# Mutating a minibinder against a DUF1311 domain-containing protein

The target is a DUF1311 domain-containing protein from Alphaproteobacteria.

Target sequence: MGVAKMKSHIRGVAMVIFLGLMTALPTAAQDVREATDACLSEKIETEAQLLGCVTKALAPCMLEPSDMNSSATLCFRGKIEAFEAGIKLGVSQLSDRATNEAFKLINIELKYDMLSGLLQCDRMEELAAAFSKYGAEAIQRQKAQCRATTLGLSYARLTLRAQEF

Starting binder sequence: DLLEKAVEILRSIAKKNPNLEKYVDQYIKEAKKVSGDPDKVRELFKFHFKLMVDEAGDPDEEAEKAYKEVFG

Predicted structure:
């Protein structure tokens, strides 16, 4: 049974996979934090590796066909919601665990990272609308991906900082 | 049929704003590909409904009532 995730008891199969049988099945949004966390448990030394974890977690949305732009946008918006919830929880946990000074500095970093990235997404949308031949759905997809990546990076960085406490 | 009702609502908006017909066409295309999943059909409908109402600019009470029937 080695590494296959399902198999932890399988024998062989698909079966008991959903311990969520005790609860409603989660939306795809919750899976993105799990995938991000799993990647972060490896040694992360560079911003490129951090981004790699986020883009790997977002791959299901990025792989949506080019003629399914609204579906891809909704996929990314679910991931945005999951990352926002994770950030909110992480800030709350850090406020309890970190020194007041460390918490203030981490919160400042988080605020500026998110603001800078989200403003860039808005600017890319404006430029795409002004100079692009792409339709509104394709532009919304690009914006949603940009926002999901920005919030995913904020979540991932916060998660790594939380490991110090 | 949920898909038929959703298309009817979007077409009523496009009838008043013909430049929005492209959003109805895209909804039909994407919703047919996921027609076996009613939750996705509803999510796509909500997305296109909001996009069209926002781009139309004016409130559309008739469309809003019909929207509630689909999700009521």
């Amino acid at each position: 049974m080695g590494v296959a995730k399902m198999k932890s008891h399988i024998r062989g199969v698909a079966m008991v996979i959903f311990l969520g049988l005790m609860t409603a099945l989660p939306t795809a949004a919750q899976d993105v934090r799990e995938a991000t966390d799993a990647c972060l448990s490896e040694k992360i030394e560079t911003e490129a590796q951090l981004l790699g974890c986020v883009t790997k977690a977002l791959a299901p949305c990025m792989l949506e066909p080019s003629d399914m732009n609204s579906s891809a946008t909704l996929c990314f918006r679910g991931k945005i919601e999951a990352f926002e919830a994770g950030i909110k929880l992480g800030v709350s946990q850090l406020s309890d665990r970190a020194t007041n000074e460390a918490f203030k500095l981490i919160n400042i970093e988080l605020k500026y990272d998110m603001l800078s990235g989200l403003l860039q997404c808005d600017r890319m949308e404006e430029l795409a609308a002004a100079f692009s031949k792409y339709g509104a759905e394709a532009i919304q997809r690009q914006k949603a991906q940009c926002r999901a990546t920005t919030l995913g990076l904020s979540y991932a960085r916060l998660t790594l900082r939380a490991q110090e406490f | 049929d949920l898909l038929e009702k959703a298309v009817e609502i979007l077409r009523s908006i496009a009838k008043k704003n013909p430049n929005l017909e492209k959003y109805v066409d895209q909804y039909i295309k994407e919703a047919k590909k996921v027609s076996g999943d009613p939750d996705k059909v509803r999510e796509l409908f909500k997305f296109h409904f909001k996009l069209m109402v926002d781009e139309a600019g004016d409130p559309d009470e008739e469309a809003e009532k019909a929207y509630k029937e689909v999700f009521g």

Every structure and outcome described here is a computed prediction, and no affinity has been measured.

## Trial 1: Glu30Asp + Phe47Tyr

The starting binder is the first template, the design to which mutations are added and against which they are judged. Its Glu30, in helix 2, lies against the target's Met68 and hydrogen-bonds to the backbone and side chains of target Ser70 and Ser71. Its Phe47, in helix 3, rests on target Ser70, Thr73, Leu74 and Arg77.

The pair is predicted to weaken binding greatly, and the variant has no reliable placement on the target. The shorter aspartate may fall short of the serines, or the tyrosine hydroxyl may crowd its neighbours.

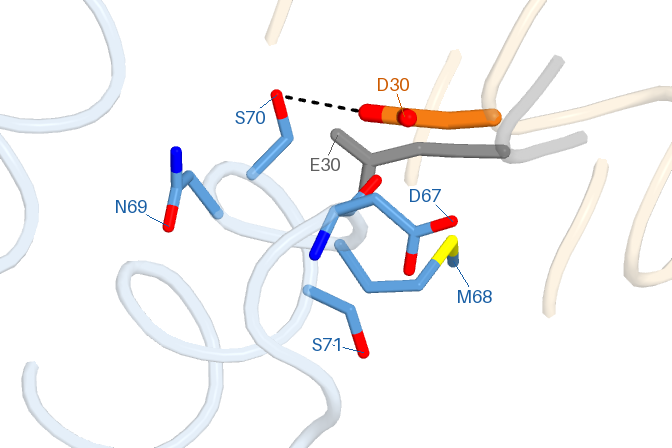
Glu30Asp beside target residues Asp67 to Ser71, with the old side chain gray, the new one orange and the target's residues blue. In every panel, a dashed line is a polar contact in that particular model; the text goes by what most predictions agree on, which may be fewer bonds.

## Trial 2: Glu30Gln + Ser35Ala

Binder Glu30, the partner of the target's serines, becomes an amide of the same length. Binder Ser35 sits in a loop and makes no lasting contact.

This combination is predicted to be damaging, and its binding position is uncertain. The lost charge is the likelier cause, though an effect on the loop cannot be excluded.

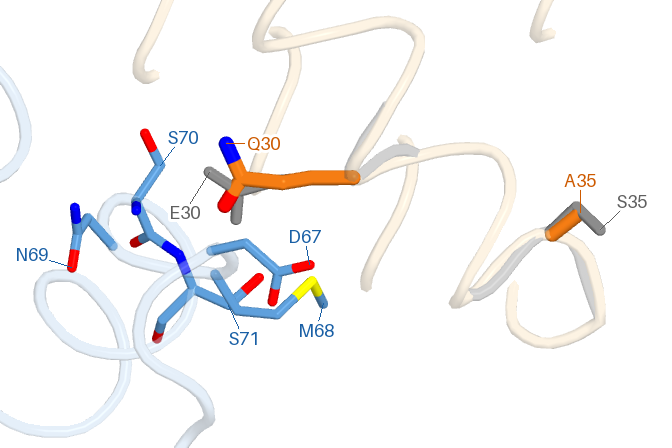
Glu30Gln + Ser35Ala, laid onto the template's pose, with target residues Asp67 to Ser71.

## Trial 3: Tyr23Asn

Tyr23, in binder helix 2, leans on the target's Ala136.

The mutation is predicted to be tolerated, with no clear gain, so the template stays. Asn23 hydrogen-bonds to target Glu137, which binder His48 now also touches. A polar contact seems to compensate for the ring's packing.

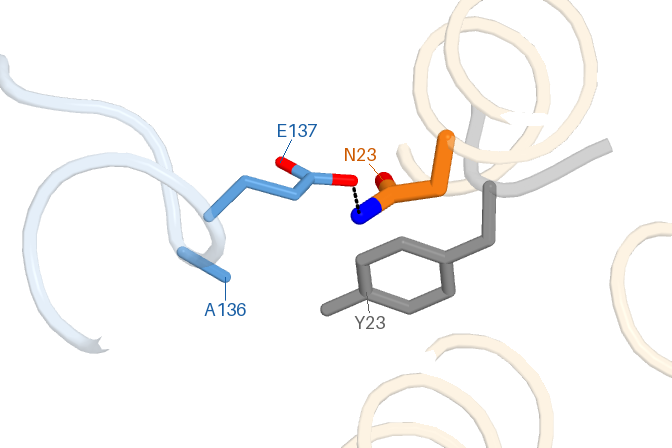
Tyr23Asn near target Ala136 and Glu137.

## Trial 4: Asp1Ser + Val34Ala

Asp1, at the binder's N-terminus, has no steady partner on the target. Val34, in helix 2, only grazes target Met68.

Together the mutations are predicted to strengthen binding, and both enter the template. Neither new residue holds a contact with the target, so the contacts do not explain the gain, and neither mutation can be credited alone.

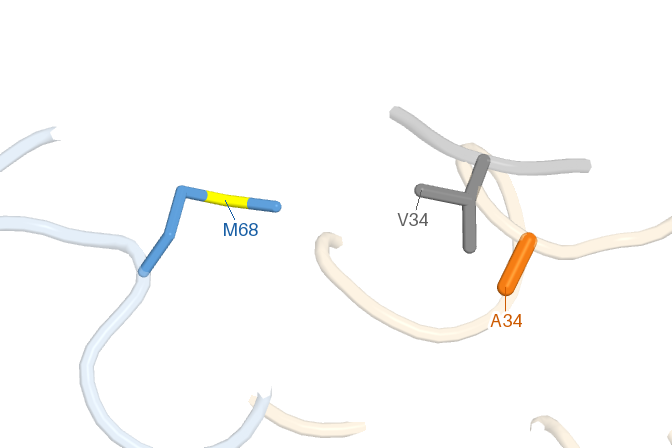
Val34Ala near target Met68.

## Trial 5: Glu30Gln

In the new template, binder Glu30 still packs against target Met68 and Ser70 and hydrogen-bonds at Ser70 and Ser71. It also lies near the like charge of target Glu137.

On its own, glutamine is predicted to weaken binding. It keeps the packing and hydrogen bonds, although binder Gln26 loses its bond to the backbone of target Asp67. A carboxylate probably accepts hydrogen bonds from the serines' backbone more strongly than a neutral amide does, enough to outweigh any repulsion from Glu137.

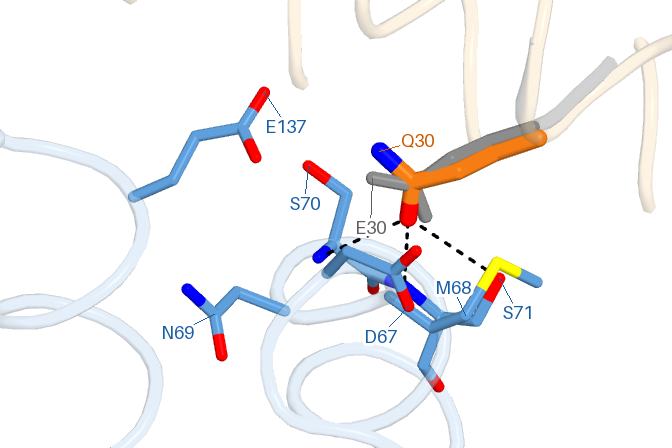
Glu30Gln with target residues Asp67 to Ser71 and Glu137.

## Trial 6: Tyr23Trp + Leu44Tyr

Binder Tyr23 now rests on target Glu137, while Leu44, in binder helix 3, sits against target Ser70 and Leu74.

A large loss of binding is predicted, with no dependable docked structure. Both replacements are bulkier, and either could hold the helices away from the target.

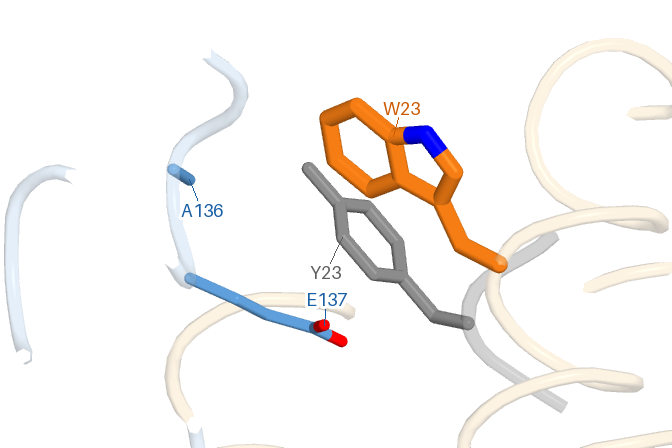
Tyr23Trp, laid onto the template's pose, near target Ala136 and Glu137.

## Trial 7: Tyr23Phe + Glu30Arg

Binder Tyr23, next to target Glu137, loses its hydroxyl. Binder Glu30, bonded to the target's serines, reverses its charge.

The changes are predicted to be severely damaging, leaving the complex poorly defined. Arginine is the stronger suspect, because it donates hydrogen bonds where the target's backbone appears to need an acceptor. The part played by Phe23 is unknown.

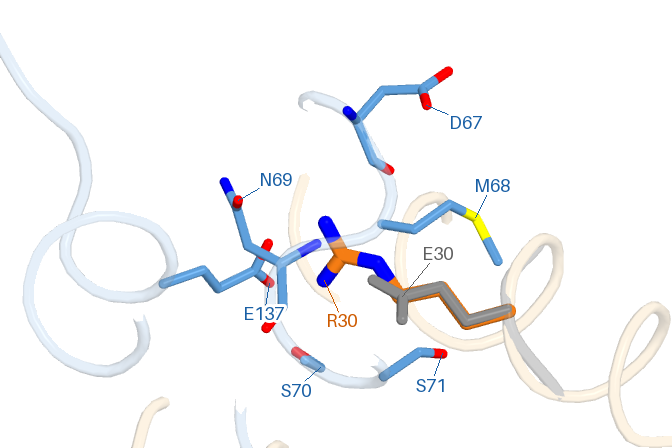
Glu30Arg, laid onto the template's pose, with target residues Asp67 to Ser71 and Glu137.

## Trial 8: Leu51His

Leu51, in binder helix 3, brushes the target's Ala136, Glu137 and Gln140.

Histidine here is predicted to weaken binding sharply, and no convincing arrangement emerges. A rigid, polar ring may fit poorly where leucine lies, or may disturb the binder's own packing. Light contact evidently does not make a position free to vary.

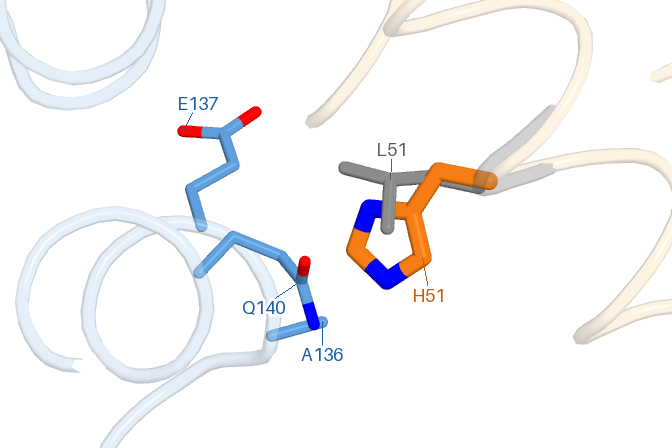
Leu51His, laid onto the template's pose, near target Ala136, Glu137 and Gln140.

## Trial 9: Gln26Met

Gln26, in binder helix 2, hydrogen-bonds to the backbone of target Asp67 and lies against target Glu137.

The swap is predicted to be highly damaging, and the binder cannot be placed with confidence. Methionine is similar in size but has no amide, which suggests that this spot between acidic residues needs a hydrogen-bond donor.

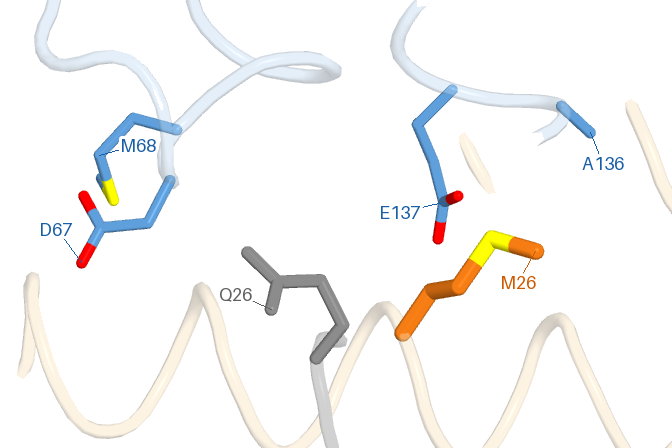
Gln26Met with target Asp67, Met68, Ala136 and Glu137.

## Trial 10: Tyr23Val + Leu44Val

Valine replaces both binder Tyr23, which touches target Glu137, and binder Leu44, which touches target Ser70 and Leu74.

Binding is predicted to weaken greatly, with no settled position for the binder. Valine may be too short to reach Leu74, and its branching next to the backbone suits helices poorly at either site.

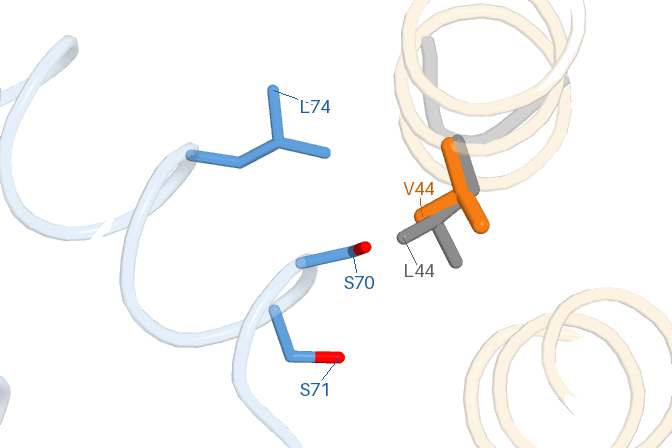
Leu44Val, laid onto the template's pose, near target Ser70, Ser71 and Leu74.

## Trial 11: Gln26Asn + Glu30Arg

Binder Gln26, which spans target Asp67 and Glu137, is shortened. Binder Glu30, at the target's serines, again becomes arginine.

This pairing is predicted to be very damaging and gives no trustworthy complex. Sharing Arg30 with trial 7 points toward the charge reversal, and the result says little about Asn26 itself.

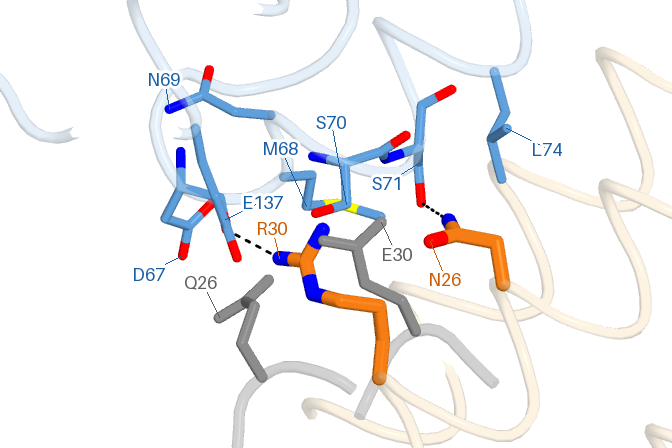
Gln26Asn + Glu30Arg with target residues Asp67 to Ser71, Leu74 and Glu137.

## Trial 12: Gln26Arg + Leu44Phe

Binder Gln26 contacts target Asp67 and Glu137, and binder Leu44 contacts target Ser70 and Leu74. Both become larger.

The prediction is for much weaker binding, with the docking unresolved. Arginine would complement the nearby acids in charge, but it or the phenylalanine may be too big for the space.

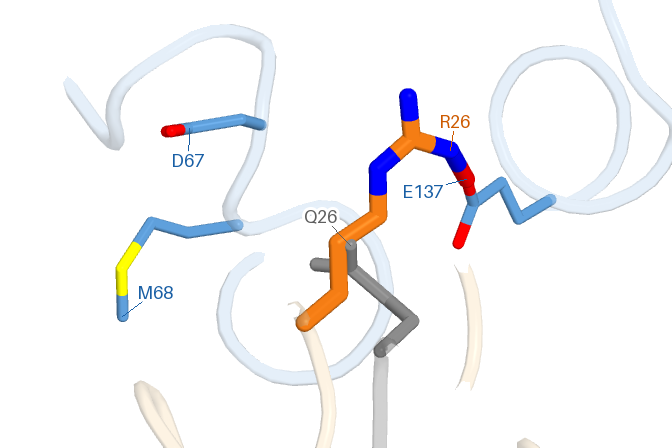
Gln26Arg near target Asp67, Met68 and Glu137.

## Trial 13: Lys40Asn

Lys40, in binder helix 3, just reaches the target's Ser71 and Leu74.

The mutation is predicted to weaken binding severely, and the binder's placement becomes unreliable. Such faint contacts hardly account for this. Asparagine may destabilize the helix or leave Leu74 less covered.

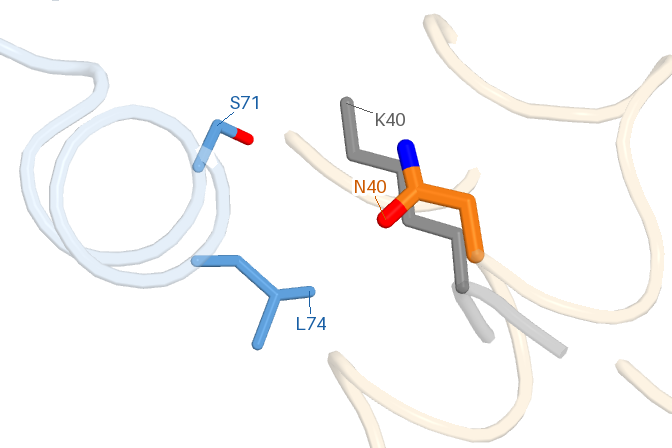
Lys40Asn near target Ser71 and Leu74.

## Trial 14: Phe47Ile

In the current template, the ring of binder Phe47 lies across target Ser70, Thr73, Arg77 and Gln140.

Isoleucine is predicted to be advantageous and is carried into the template. Ile47 packs against target Leu74 instead. Binder Lys40 gains packing with Leu74 too, as does binder His48 with target Ser70 and binder Leu51 with target Ala136. The smaller side chain probably lets helix 3 settle closer, while trading mostly polar neighbours for a hydrophobic one.

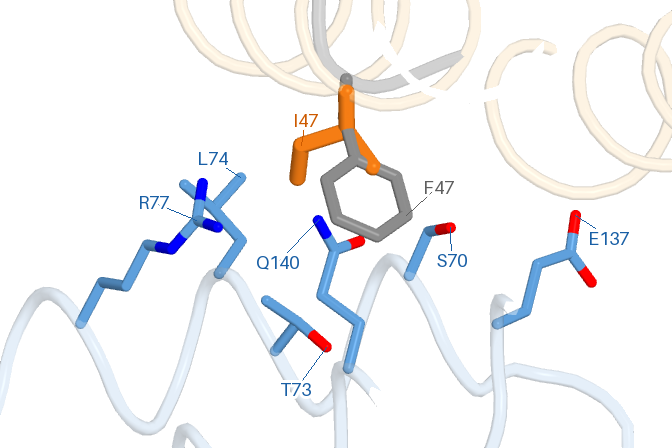
Phe47Ile with target Ser70, Thr73, Leu74, Arg77, Glu137 and Gln140.

## Trial 15: Gln26Asn + Lys33Arg

Binder Gln26 still bonds to the backbone of target Asp67 and touches target Glu137. Lys33, further along binder helix 2, lies on target Met68.

The pair is predicted to strengthen binding, and the template takes both. Asn26 hydrogen-bonds to Glu137, while Arg33 keeps the Met68 contact and forms a salt bridge with target Glu64. Binder Lys29 takes over the bond to the Asp67 backbone and packs against Asp67 and Met68. Donors and positive charges seem better matched to the target's acids, though the credit cannot be divided between the mutations.

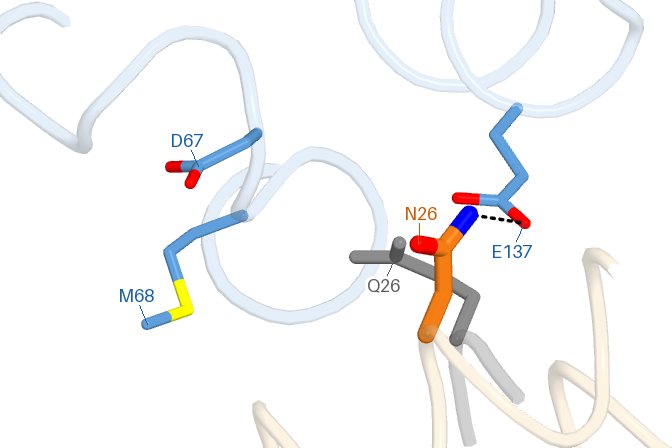
Gln26Asn near target Asp67, Met68 and Glu137.

## Trial 16: Glu30Gln + Leu44Lys

Binder Glu30 retains its bonds to target Ser70 and Ser71, and binder Leu44 covers both serines and target Leu74.

These mutations are predicted to be strongly damaging, with no credible bound structure. Glutamine alone was less harmful in an earlier template, so placing a charged lysine against Leu74 probably adds to the cost.

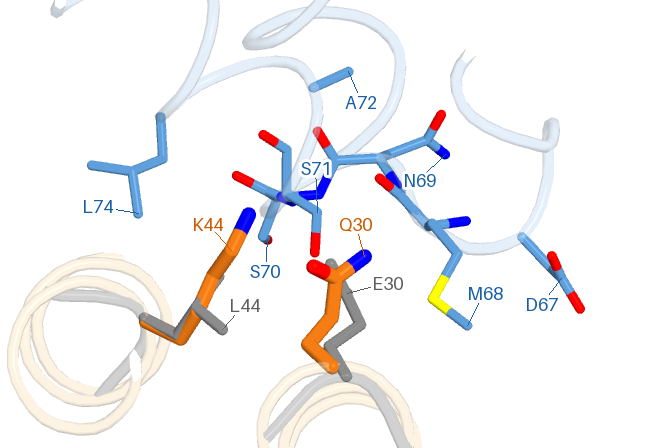
Glu30Gln + Leu44Lys, laid onto the template's pose, with target residues Asp67 to Ala72 and Leu74.

## Trial 17: Lys29Arg + Leu44Ala

Binder Lys29 forms a salt bridge with target Asp67, bonds to its backbone and touches target Met68. Binder Leu44 rests on target Ser70, Ser71 and Leu74.

Predicted binding weakens steeply, and the binder's position is left in doubt. Alanine likely leaves a gap over Leu74, although arginine, despite keeping the charge, may also fit Asp67 less well.

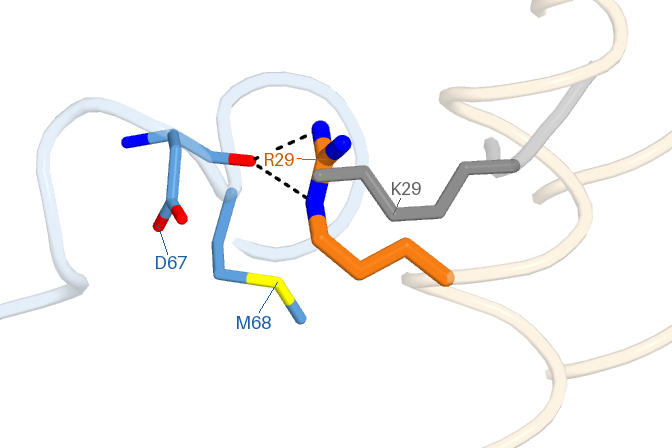
Lys29Arg near target Asp67 and Met68.

## Trial 18: Glu30His

Binder Glu30 touches target Met68 and hydrogen-bonds to the backbone of target Ser70 and Ser71 and to the Ser71 side chain.

Histidine is predicted to weaken binding, so the template is unchanged. His30 packs against all of these residues and keeps the backbone bonds, but loses the bond to the Ser71 side chain. As with glutamine, a largely neutral group seems a poorer partner than the carboxylate.

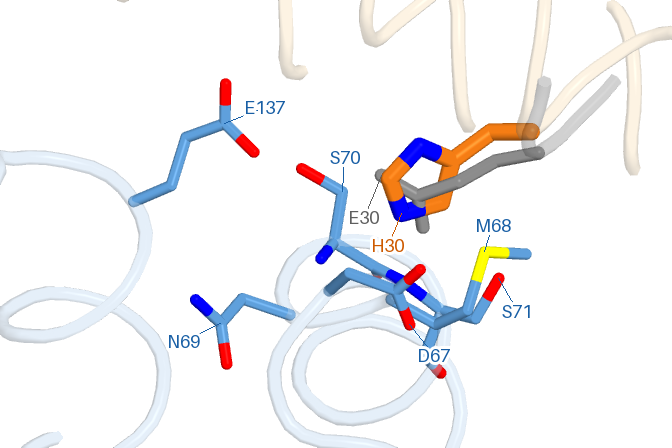
Glu30His with target residues Asp67 to Ser71 and Glu137.

## The final design and what the target favors

The best design is the template from trial 15, carrying Asp1Ser + Gln26Asn + Lys33Arg + Val34Ala + Phe47Ile. It is predicted to bind far more strongly than the starting design, with a confidently modelled interface.

Final binder sequence: SLLEKAVEILRSIAKKNPNLEKYVDNYIKEAKRASGDPDKVRELFKIHFKLMVDEAGDPDEEAEKAYKEVFG

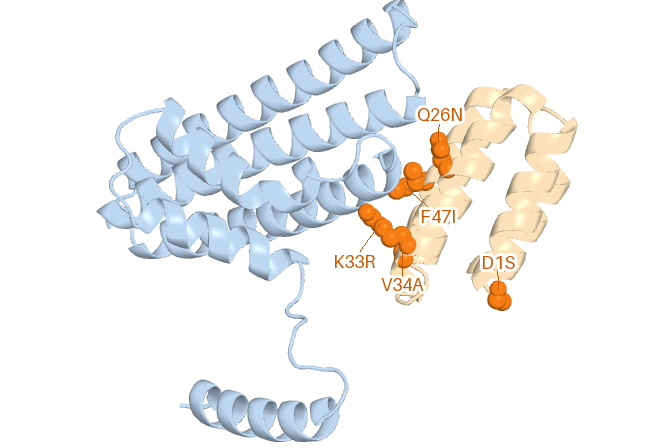
The whole final complex, with the target pale blue, the binder pale orange and the side chains that differ from the start as orange spheres.

On binder helix 2, the predictions favor glutamate at position 30, facing target Ser70 and Ser71. Every replacement tried there fares worse, alone or in a pair. Around it they favor side chains that complement the target's acids: Asn26 for Glu137, Lys29 for Asp67 and Arg33 for Glu64, with the latter two also covering Met68. Binder position 23 accepts tyrosine or asparagine.

On binder helix 3, they favor medium-sized aliphatic side chains: Leu44 and Ile47 against target Leu74, and Leu51 against target Ala136, Glu137 and Gln140. Binder His48 adds a hydrogen bond to target Ser70, and binder Glu43 also touches Leu74.

The predictions argue against losing the carboxylate at binder position 30, and against methionine at 26, asparagine at 40 and histidine at 51. Larger, smaller or charged residues at 44 also look risky, although each is tested only alongside another mutation.